The target is a BppU N-terminal domain-containing protein from Erysipelotrichaceae, possibly just one domain of it.

Target sequence: MNDIELIRGDTLILDLSITDMDGEAYELQPDDECLFTVKKNVYKKDPVIQKRITGSSFQIEPKDTESLSFGSYVYDVQLTLVSGEVHTIIPPSAFKVLEEVTW

Starting nanobody, numbered sequentially along the chain: EVQLVESGGGLVQAGGFLRLSCELRGSSFSTAIIAWFRQAPGKEREFVAGMGANTYYAEFVKGRFTISRDNAKSTVYLQMSSLKPEDTAIYFCARTDIFVSSNYGTNFDYWGRGTQVTVSS

The predicted pose of the binder on its target:
């Protein structure tokens, strides 16, 4: 559903829209922790990519993927409020790293 | 409940202009990621233009269409110009929580009913 595909080493721009339980726009606060996390699979403890999201757009940079093996990974986006409440913004979805054709 | 309502479709001569509207109801608009898709009879639905923090256009648009938003009206517009018969399709707007620059059109959760655009030669 929210699957991401990219060529390893490419720059990828992601736009993110966050809404609260009432469907109203939620703007990230400085003390919030909104994390984009990619793992080899859901059972792994250590992410292969983890980026803090501070606004309505963020990037995956060449350095984030240049050392990754090709194949399917899993990602999610999770927001932790100052209160300690944890909200899943994007549920576990596929993150596919494709081989570049151009050298 | 989240609802997307398209309007502005119609019949137009080749080379003409139309402005499509997509009103978002039942959810906050100011951070919404909205895109336009189109589907001609017997063809797969294809991405046209999208707007979140950034603006995106399909290659076939070639500067002929412009996407814009009016937050006060909770509305996204598709300004269409230099229309061609191959632009004939049902145009849908859609909303998503995440938009990815590499694979348009696979991650939209909410869809409008569509508005017909017919371009005569």
């Amino acid at each position: 559903m929210n699957d991401i595909e990219l060529i390893r080493g490419d720059t990828l721009i992601l736009d993110l829209s966050i809404t609260d339980m009432d469907g109203e726009a939620y703007e990230l606060q400085p003390d919030d922790e909104c994390l984009f996390t990619v793992k080899k699979n859901v059972y792994k403890k250590d992410p292969v990519i983890q980026k803090r999201i501070t606004g309505s757009s963020f990037q995956i940079e060449p350095k984030d993927t240049e050392s990754l093996s090709f194949g399917s990974y899993v990602y999610d986006v999770q927001l932790t409020l100052v209160s300690g409440e944890v909200h899943t913004i994007i549920p576990p979805s596929a993150f596919k790293v494709l081989e570049e054709v151009t050298w | 409940e989240v609802q997307l309502v398209e309007s502005g479709g119609g019949l137009v001569q080749a080379g003409g202009f139309l402005r499509l509207s997509c009103e978002l109801r039942g959810s906050s608009f100011s951070t919404a990621i909205i895109a336009w898709f189109r589907q001609a009879p017997g063809k797969e639905r294809e991405f046209v233009a999208g707007m979140g923090a950034n603006t995106y256009y399909a290659e076939f648009v070639k500067g002929r269409f412009t996407i814009s938003r009016d937050n006060a009206k909770s509305t996204v517009y598709l300004q269409m110009s230099s229309l061609k018969p191959e632009d004939t399709a049902i145009y849908f707007c859609a909303r998503t929580d995440i938009f990815v620059s590499s694979n348009y059109g696979t991650n939209f959760d909410y869809w409008g009913r569509g508005t017909q655009v017919t371009v005569s030669s």

Every structure and outcome here is a computed prediction, and none has been tested by experiment.

In which direction does Y56K/D109N push predicted binding?

Result: Downward, and the design has no reliable pose. In the starting design, the binder's Tyr56 in CDR2 hydrogen-bonds to and packs against target Asp15, while Asp109 in CDR3 makes no lasting contact. Lysine could pair with an aspartate but lacks tyrosine's flat packing surface. That loss is a plausible cause, though the edits are not separated here. The starting design remains the running best.

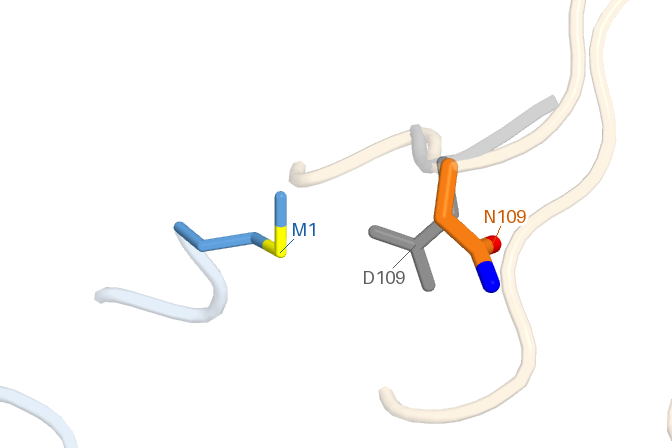
D109N overlaid on the earlier pose near target Met1, with the old side chain gray, the new one orange and target residues blue. Each close-up shows one of several predicted models, with close polar atoms joined by dashes; the text follows the consensus of the predictions, so the two can differ.

Would ordering G52F/F99Y give me a better predicted binder than I have now?

Result: No, a worse one, with no settled position on the target. The binder's Gly52 in CDR2 only grazes target Asp15, and Phe99 in CDR3 bonds to that residue backbone to backbone. Tyrosine could keep such a bond, whereas a ring replacing glycine needs much more room. Crowding is possible but unproven.

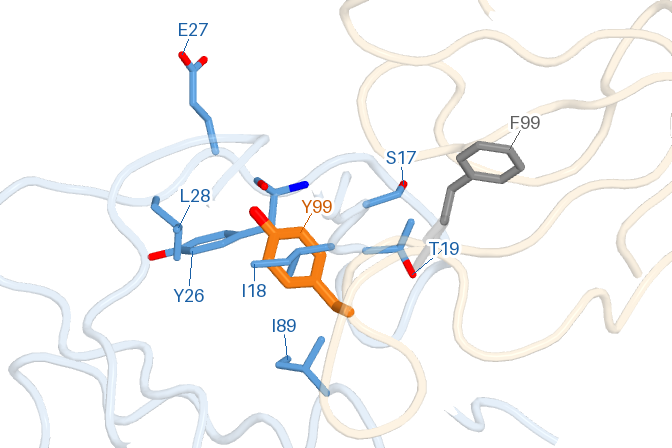
F99Y overlaid on the earlier pose, with target Ser17, Ile18, Thr19 and Tyr26.

What is your best estimate: does S28T/R95F strengthen, weaken or preserve binding?

Result: Weakens, by this estimate. The binder's Ser28 in CDR1 hydrogen-bonds to the backbone of target Gly23 and Ala25 and packs against Glu24 and Ala25. Arg95 in CDR3 only brushes target Ser17 and Thr19. One edit adds a methyl group at a close contact and the other swaps a charge for a ring, but without a trustworthy pose neither can be singled out.

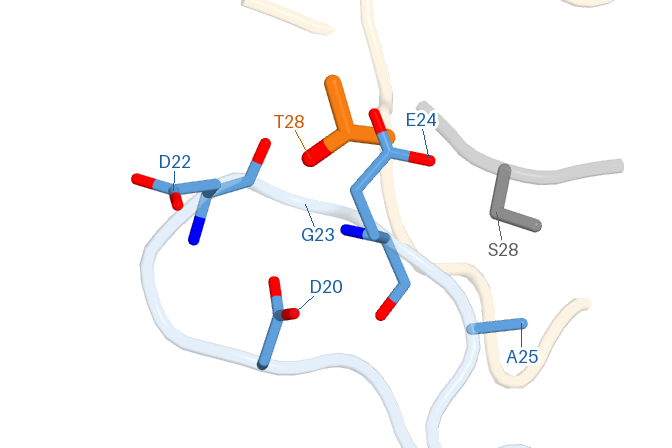
S28T overlaid on the earlier pose, with target Gly23, Glu24 and Ala25.

Which way does T31F move predicted binding?

Result: Downward. The binder's Thr31 in CDR1 hydrogen-bonds through its backbone to target Ser17 and rests against Ala25. With phenylalanine there, the complex can no longer be modelled with confidence. This edit stands alone, so it suggests that a large nonpolar ring suits this partly polar spot poorly.

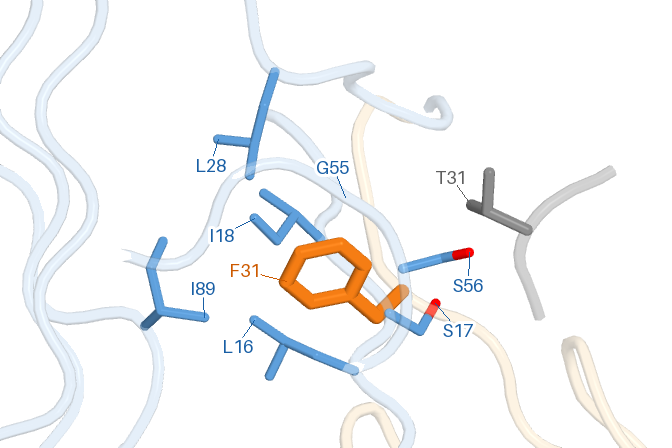
T31F overlaid on the earlier pose, with target Leu16, Ser17 and Ile18.

Would ordering S28T/S30G get me a better predicted binder?

Result: No, a worse one, whose placement is uncertain. Both edits lie in CDR1, where the binder's Ser28 holds the target's Gly23 to Ala25 loop and Ser30 makes glancing contact with Ala25. Threonine's branch might disturb that fit, or glycine might loosen CDR1. S28T has now been in both losing designs that altered position 28, but never alone.

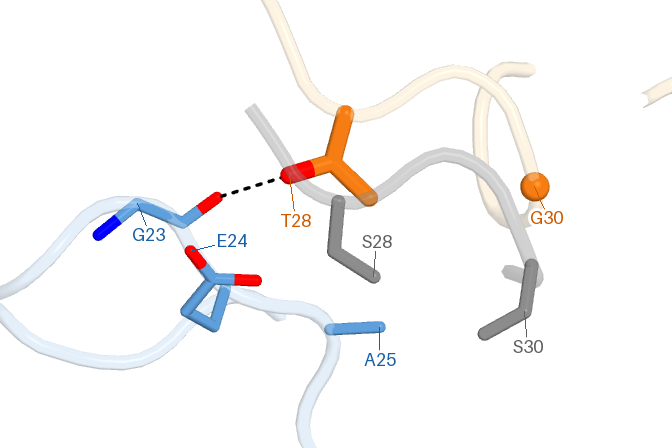
S28T/S30G with target Gly23, Glu24 and Ala25.

By your best estimate, does S30M/N107F strengthen, weaken or preserve binding?

Result: Weakens, by this estimate. The binder's Ser30 sits at the fringe of target Ala25, and Asn107 in CDR3 packs against target Met1. Both edits replace small polar side chains with larger greasy ones, which helps only if there is somewhere to bury them. No dependable pose emerges to show which is responsible.

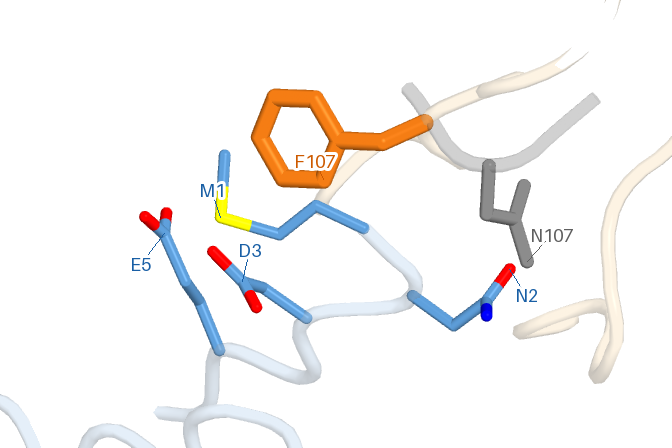
N107F with target Met1, Asn2, Asp3 and Glu5.

In which direction does G52L/R95K push predicted binding?

Result: Downward, again without a convincing pose. The binder's Gly52 and Arg95 make only marginal contact, with target Asp15 and with Ser17 and Thr19 respectively, so lost contacts explain little. Lysine keeps the positive charge, while leucine adds bulk beside CDR2's contacts with target Asp15. Together with the G52F design, this hints at limited room at position 52.

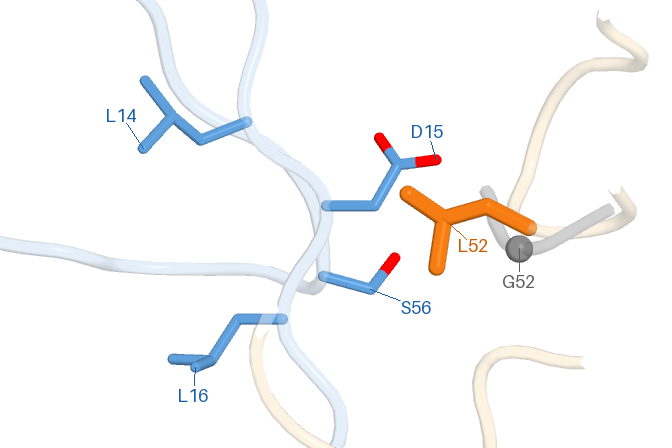
G52L overlaid on the earlier pose, with target Leu14, Asp15, Leu16 and Ser56.

Would ordering R95Q give me a better predicted binder than I have now?

Result: No, a roughly equivalent one, so the edit is not kept. The binder's Arg95 skims target Ser17 and Thr19, and glutamine makes no steady contact at all. The positive charge therefore appears dispensable. That casts some suspicion on the partner edits in the R95F and R95K designs, although glutamine cannot vouch for other side chains.

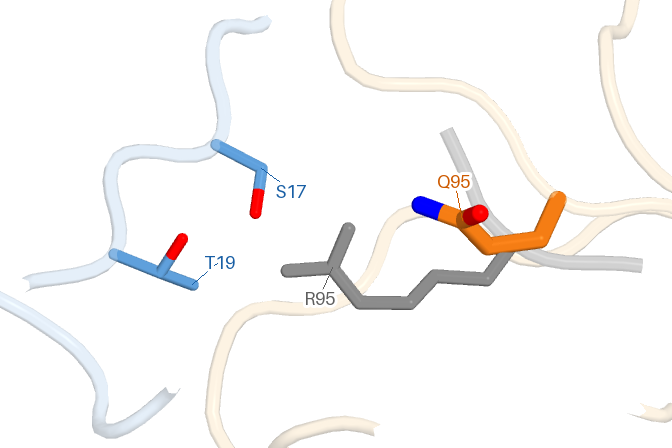
R95Q with target Ser17 and Thr19.

What is your best estimate of whether S28T/T31I strengthens, weakens or preserves binding?

Result: Weakens, by this estimate, and the pose is unreliable. The binder's Ser28 and Thr31 both pack against target Ala25, and they hydrogen-bond to Gly23 and Ser17 respectively. The edits add branching at 28 and remove the hydroxyl at 31, making this part of CDR1 bulkier and less polar. Either could be the cause.

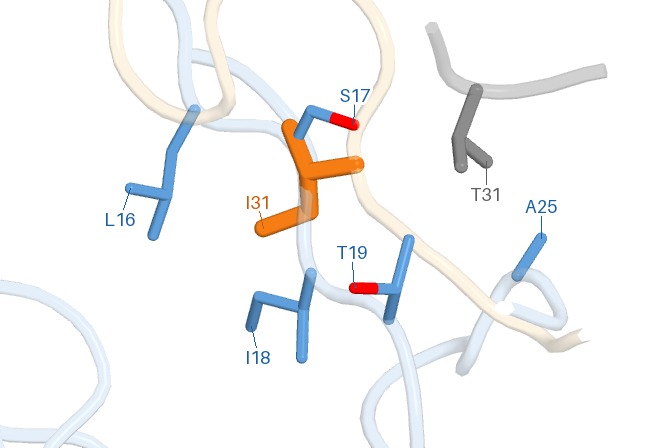
T31I overlaid on the earlier pose, with target Ser17, Ile18, Thr19 and Ala25.

In which direction does T31N push predicted binding?

Result: Upward. The binder's Asn31 keeps threonine's backbone hydrogen bond to target Ser17 and its packing on Ala25. Its side chain adds hydrogen bonds to Ser17 and to the backbone of target Ile18. The amide reaches farther than threonine's hydroxyl and can both donate and accept, which probably lets it satisfy polar groups that a nonpolar side chain cannot. This design becomes the running best.

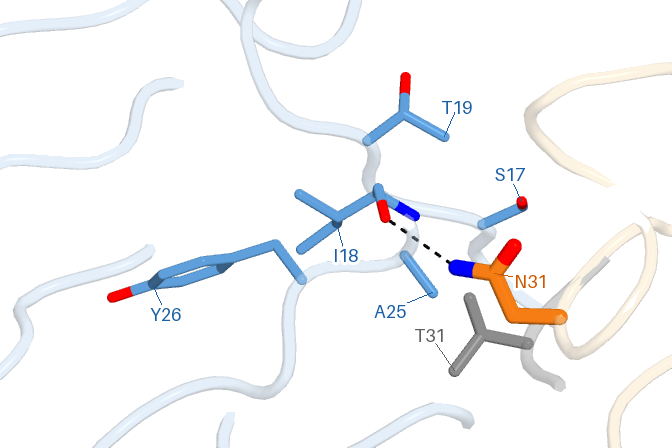
T31N with target Ser17, Ile18 and Ala25.

Would ordering D109N get me a better predicted binder?

Result: No, about an equivalent one, and the running best stands. Binder residue 109 lightly touches target Met1 and Asn2 as either aspartate or asparagine, so its charge seems unimportant. A hydrogen bond from the binder's Ser28 to the backbone of target Ala25 reappears without evident benefit. In hindsight Y56K looks the likelier problem in the first design, though the background now differs.

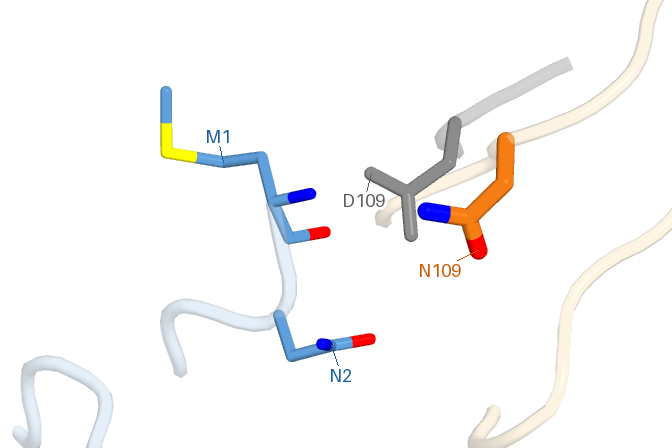
D109N with target Met1 and Asn2.

By your best estimate, does F99M/S102N strengthen, weaken or preserve binding?

Result: Strengthens, by this estimate, and both CDR3 edits join the running best. The binder's Met99 keeps the backbone pairing with target Asp15, so no ring is needed for it. Asn102 keeps serine's hydrogen bond to the backbone of target Glu5 and now also packs against Leu12. The binder's Ser28 regains its bond to target Ala25 here too. The added packing may help, but the credit cannot be divided between the edits.

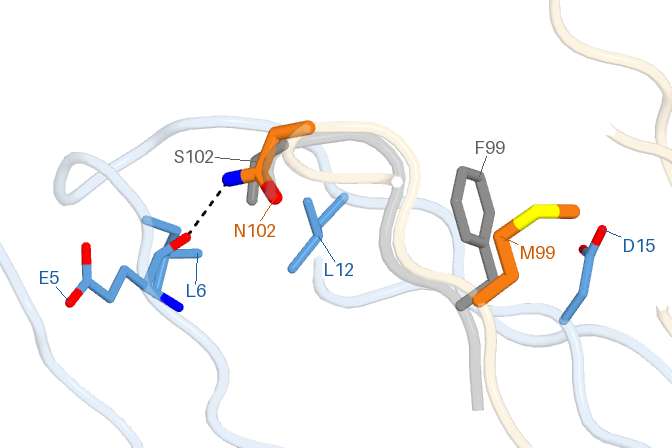
F99M/S102N with target Glu5, Leu6, Leu12 and Asp15.

Which way does D97N/I98L move predicted binding?

Result: Upward, and both CDR3 edits are carried forward. The binder's Asn97 pairs with the backbone of target Ser17 just as aspartate does. Leu98 keeps isoleucine's packing on target Leu14 and Ile90 but gives up Asn2. No new contact explains the gain. Shedding a negative charge against an acidic target may help, or leucine's shape may fit the hydrophobic patch better.

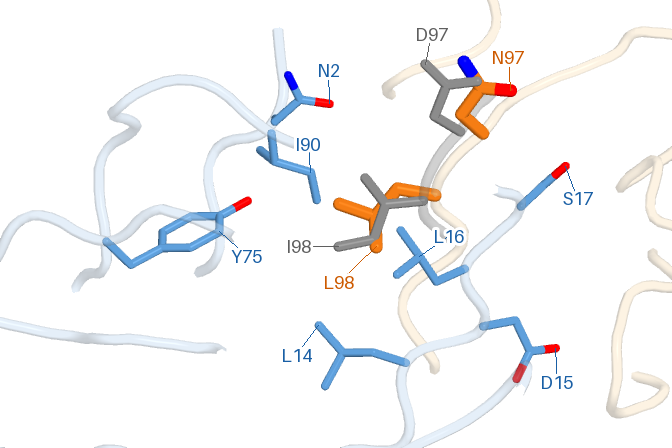
D97N/I98L with target Asn2, Leu14, Ser17 and Ile90.

Would ordering N31I give me a better predicted binder than I have now?

Result: No, a worse one. The binder's Ile31 keeps the backbone bond to target Ser17 and packs against Ser17, Ile18 and Ala25, but asparagine's side-chain hydrogen bonds are gone. The binder's Asn107 also loses a bond to the backbone of target Asn2. Extra packing apparently cannot replace polar pairing here, in keeping with the phenylalanine result. Asn31 stays.

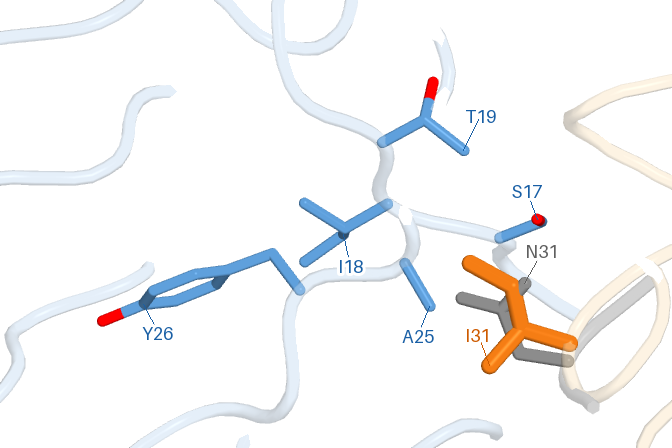
N31I with target Ser17, Ile18 and Ala25.

What is your best estimate: does N54F strengthen, weaken or preserve binding?

Result: Weakens it greatly, by this estimate. The binder's Asn54 in CDR2 hydrogen-bonds to target Asp15 and Ser57 and packs on Asp15. Phenylalanine retains only the backbone bond to Asp15 and leans on target Ile13 instead. Nearby, the binder's Ala53 loses its packing on target Ser56, and Tyr56 its packing on Asp15. The amide thus seems both to satisfy polar partners and to seat the whole loop.

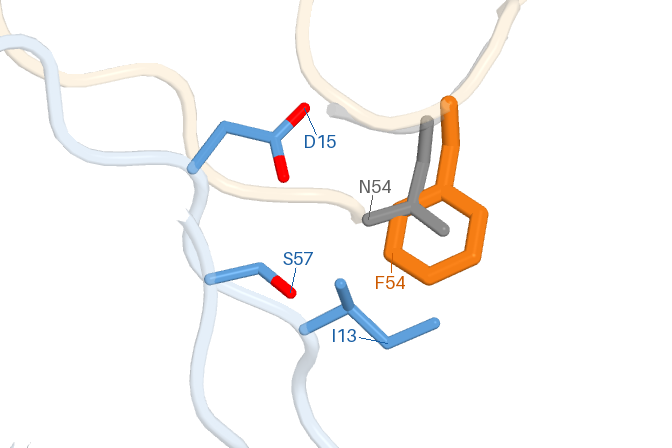
N54F with target Ile13, Asp15 and Ser57.

In which direction does N97R/S101Y push predicted binding?

Result: Sharply downward. In CDR3, the binder's Arg97 and Tyr101 keep their backbone pairing with target Ser17 and Ile13 respectively, and Tyr101 still packs on Ile13. However, Ser101's side-chain hydrogen bond to the Ile13 backbone disappears, and the binder's Asn107 shifts its bond from target Asn2 to Met1. A ring probably cannot mimic serine's short reach, though the long, charged arginine may also be at fault.

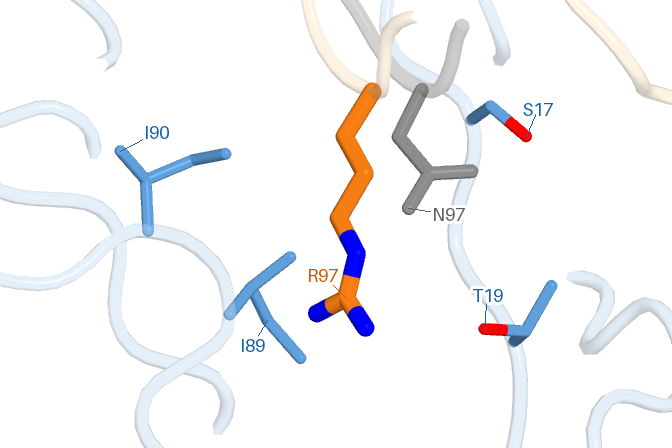
N97R with target Ser17, Thr19, Ile89 and Ile90.

Would ordering N107S get me a better predicted binder?

Result: No, an essentially equivalent one, so Asn107 stays. The binder's Asn107 hydrogen-bonds to the backbone of target Asn2 and packs against it. Serine keeps the packing and bonds to the backbone of target Met1 instead. Chain ends are often flexible, which may be why either small polar residue serves.

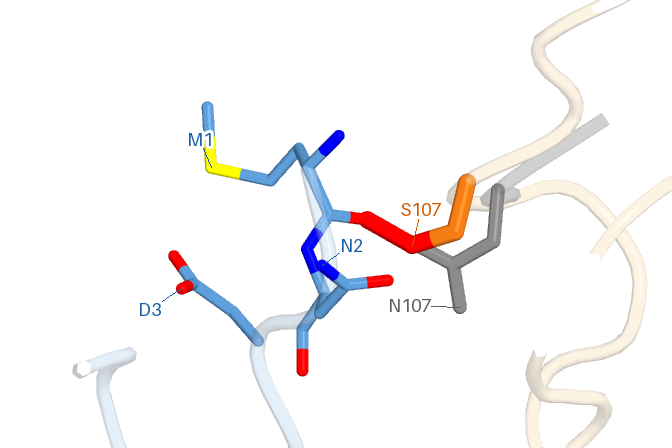
N107S with target Met1, Asn2 and Asp3.

By your best estimate, does L98F/T106S strengthen, weaken or preserve binding?

Result: Weakens, by this estimate, despite new contacts in CDR3. The binder's Phe98 adds target Asn2 and Ile4 to leucine's partners, Leu14 and Ile90. Ser106 pairs with the backbone of target Met1, where threonine has no steady contact. The binder's Asn97 gains packing on target Ser17, while Asn107 loses its bond to target Asn2. The ring may displace the target's N-terminus, but the contacts do not settle the cause.

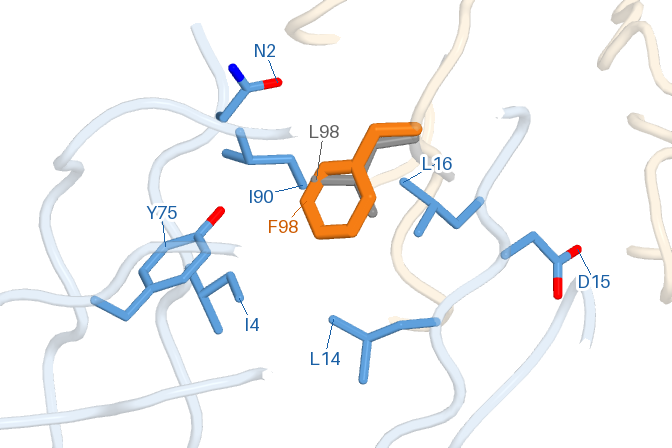
L98F with target Asn2, Ile4, Leu14 and Ile90.

The best design overall carries T31N/D97N/I98L/F99M/S102N. It is predicted to bind far better than the starting design, with moderate confidence in the modelled interface.

Final sequence: EVQLVESGGGLVQAGGFLRLSCELRGSSFSNAIIAWFRQAPGKEREFVAGMGANTYYAEFVKGRFTISRDNAKSTVYLQMSSLKPEDTAIYFCARTNLMVSNNYGTNFDYWGRGTQVTVSS

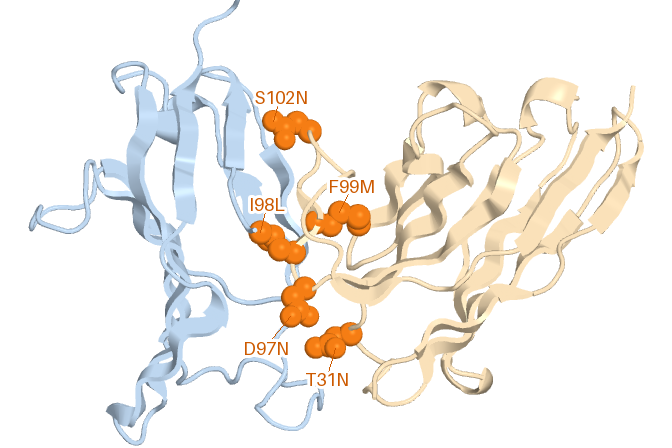
The final complex, with the target pale blue, the binder pale orange and side chains that differ from the start as orange spheres.

The predictions favor a binder whose CDR3 runs along the target's Ile13 to Ser17 stretch like an added strand, pairing backbones at positions 97, 99 and 101. The preferred side chains there are asparagine, methionine and serine, though none is tested alone. Between them, the aliphatic Leu98 and Val100 cover target Leu12, Leu14 and Ile90, and the binder's Asn102 reaches target Glu5 and Leu12.

Around this core, the predictions favor compact polar residues. The clearest cases are the binder's Asn31, for target Ser17 and Ile18, and Asn54, for target Asp15 and Ser57. The binder's Ser28, on the target's Gly23 to Ala25 loop, and Tyr56, on target Asp15, also look worth keeping. Binder positions 95, 107 and 109 tolerate glutamine, serine and asparagine respectively.

The predictions argue most firmly against hydrophobic replacements at binder positions 31 and 54. From paired edits only, they also discourage threonine at 28 and added bulk at 52, 97, 98 and 101.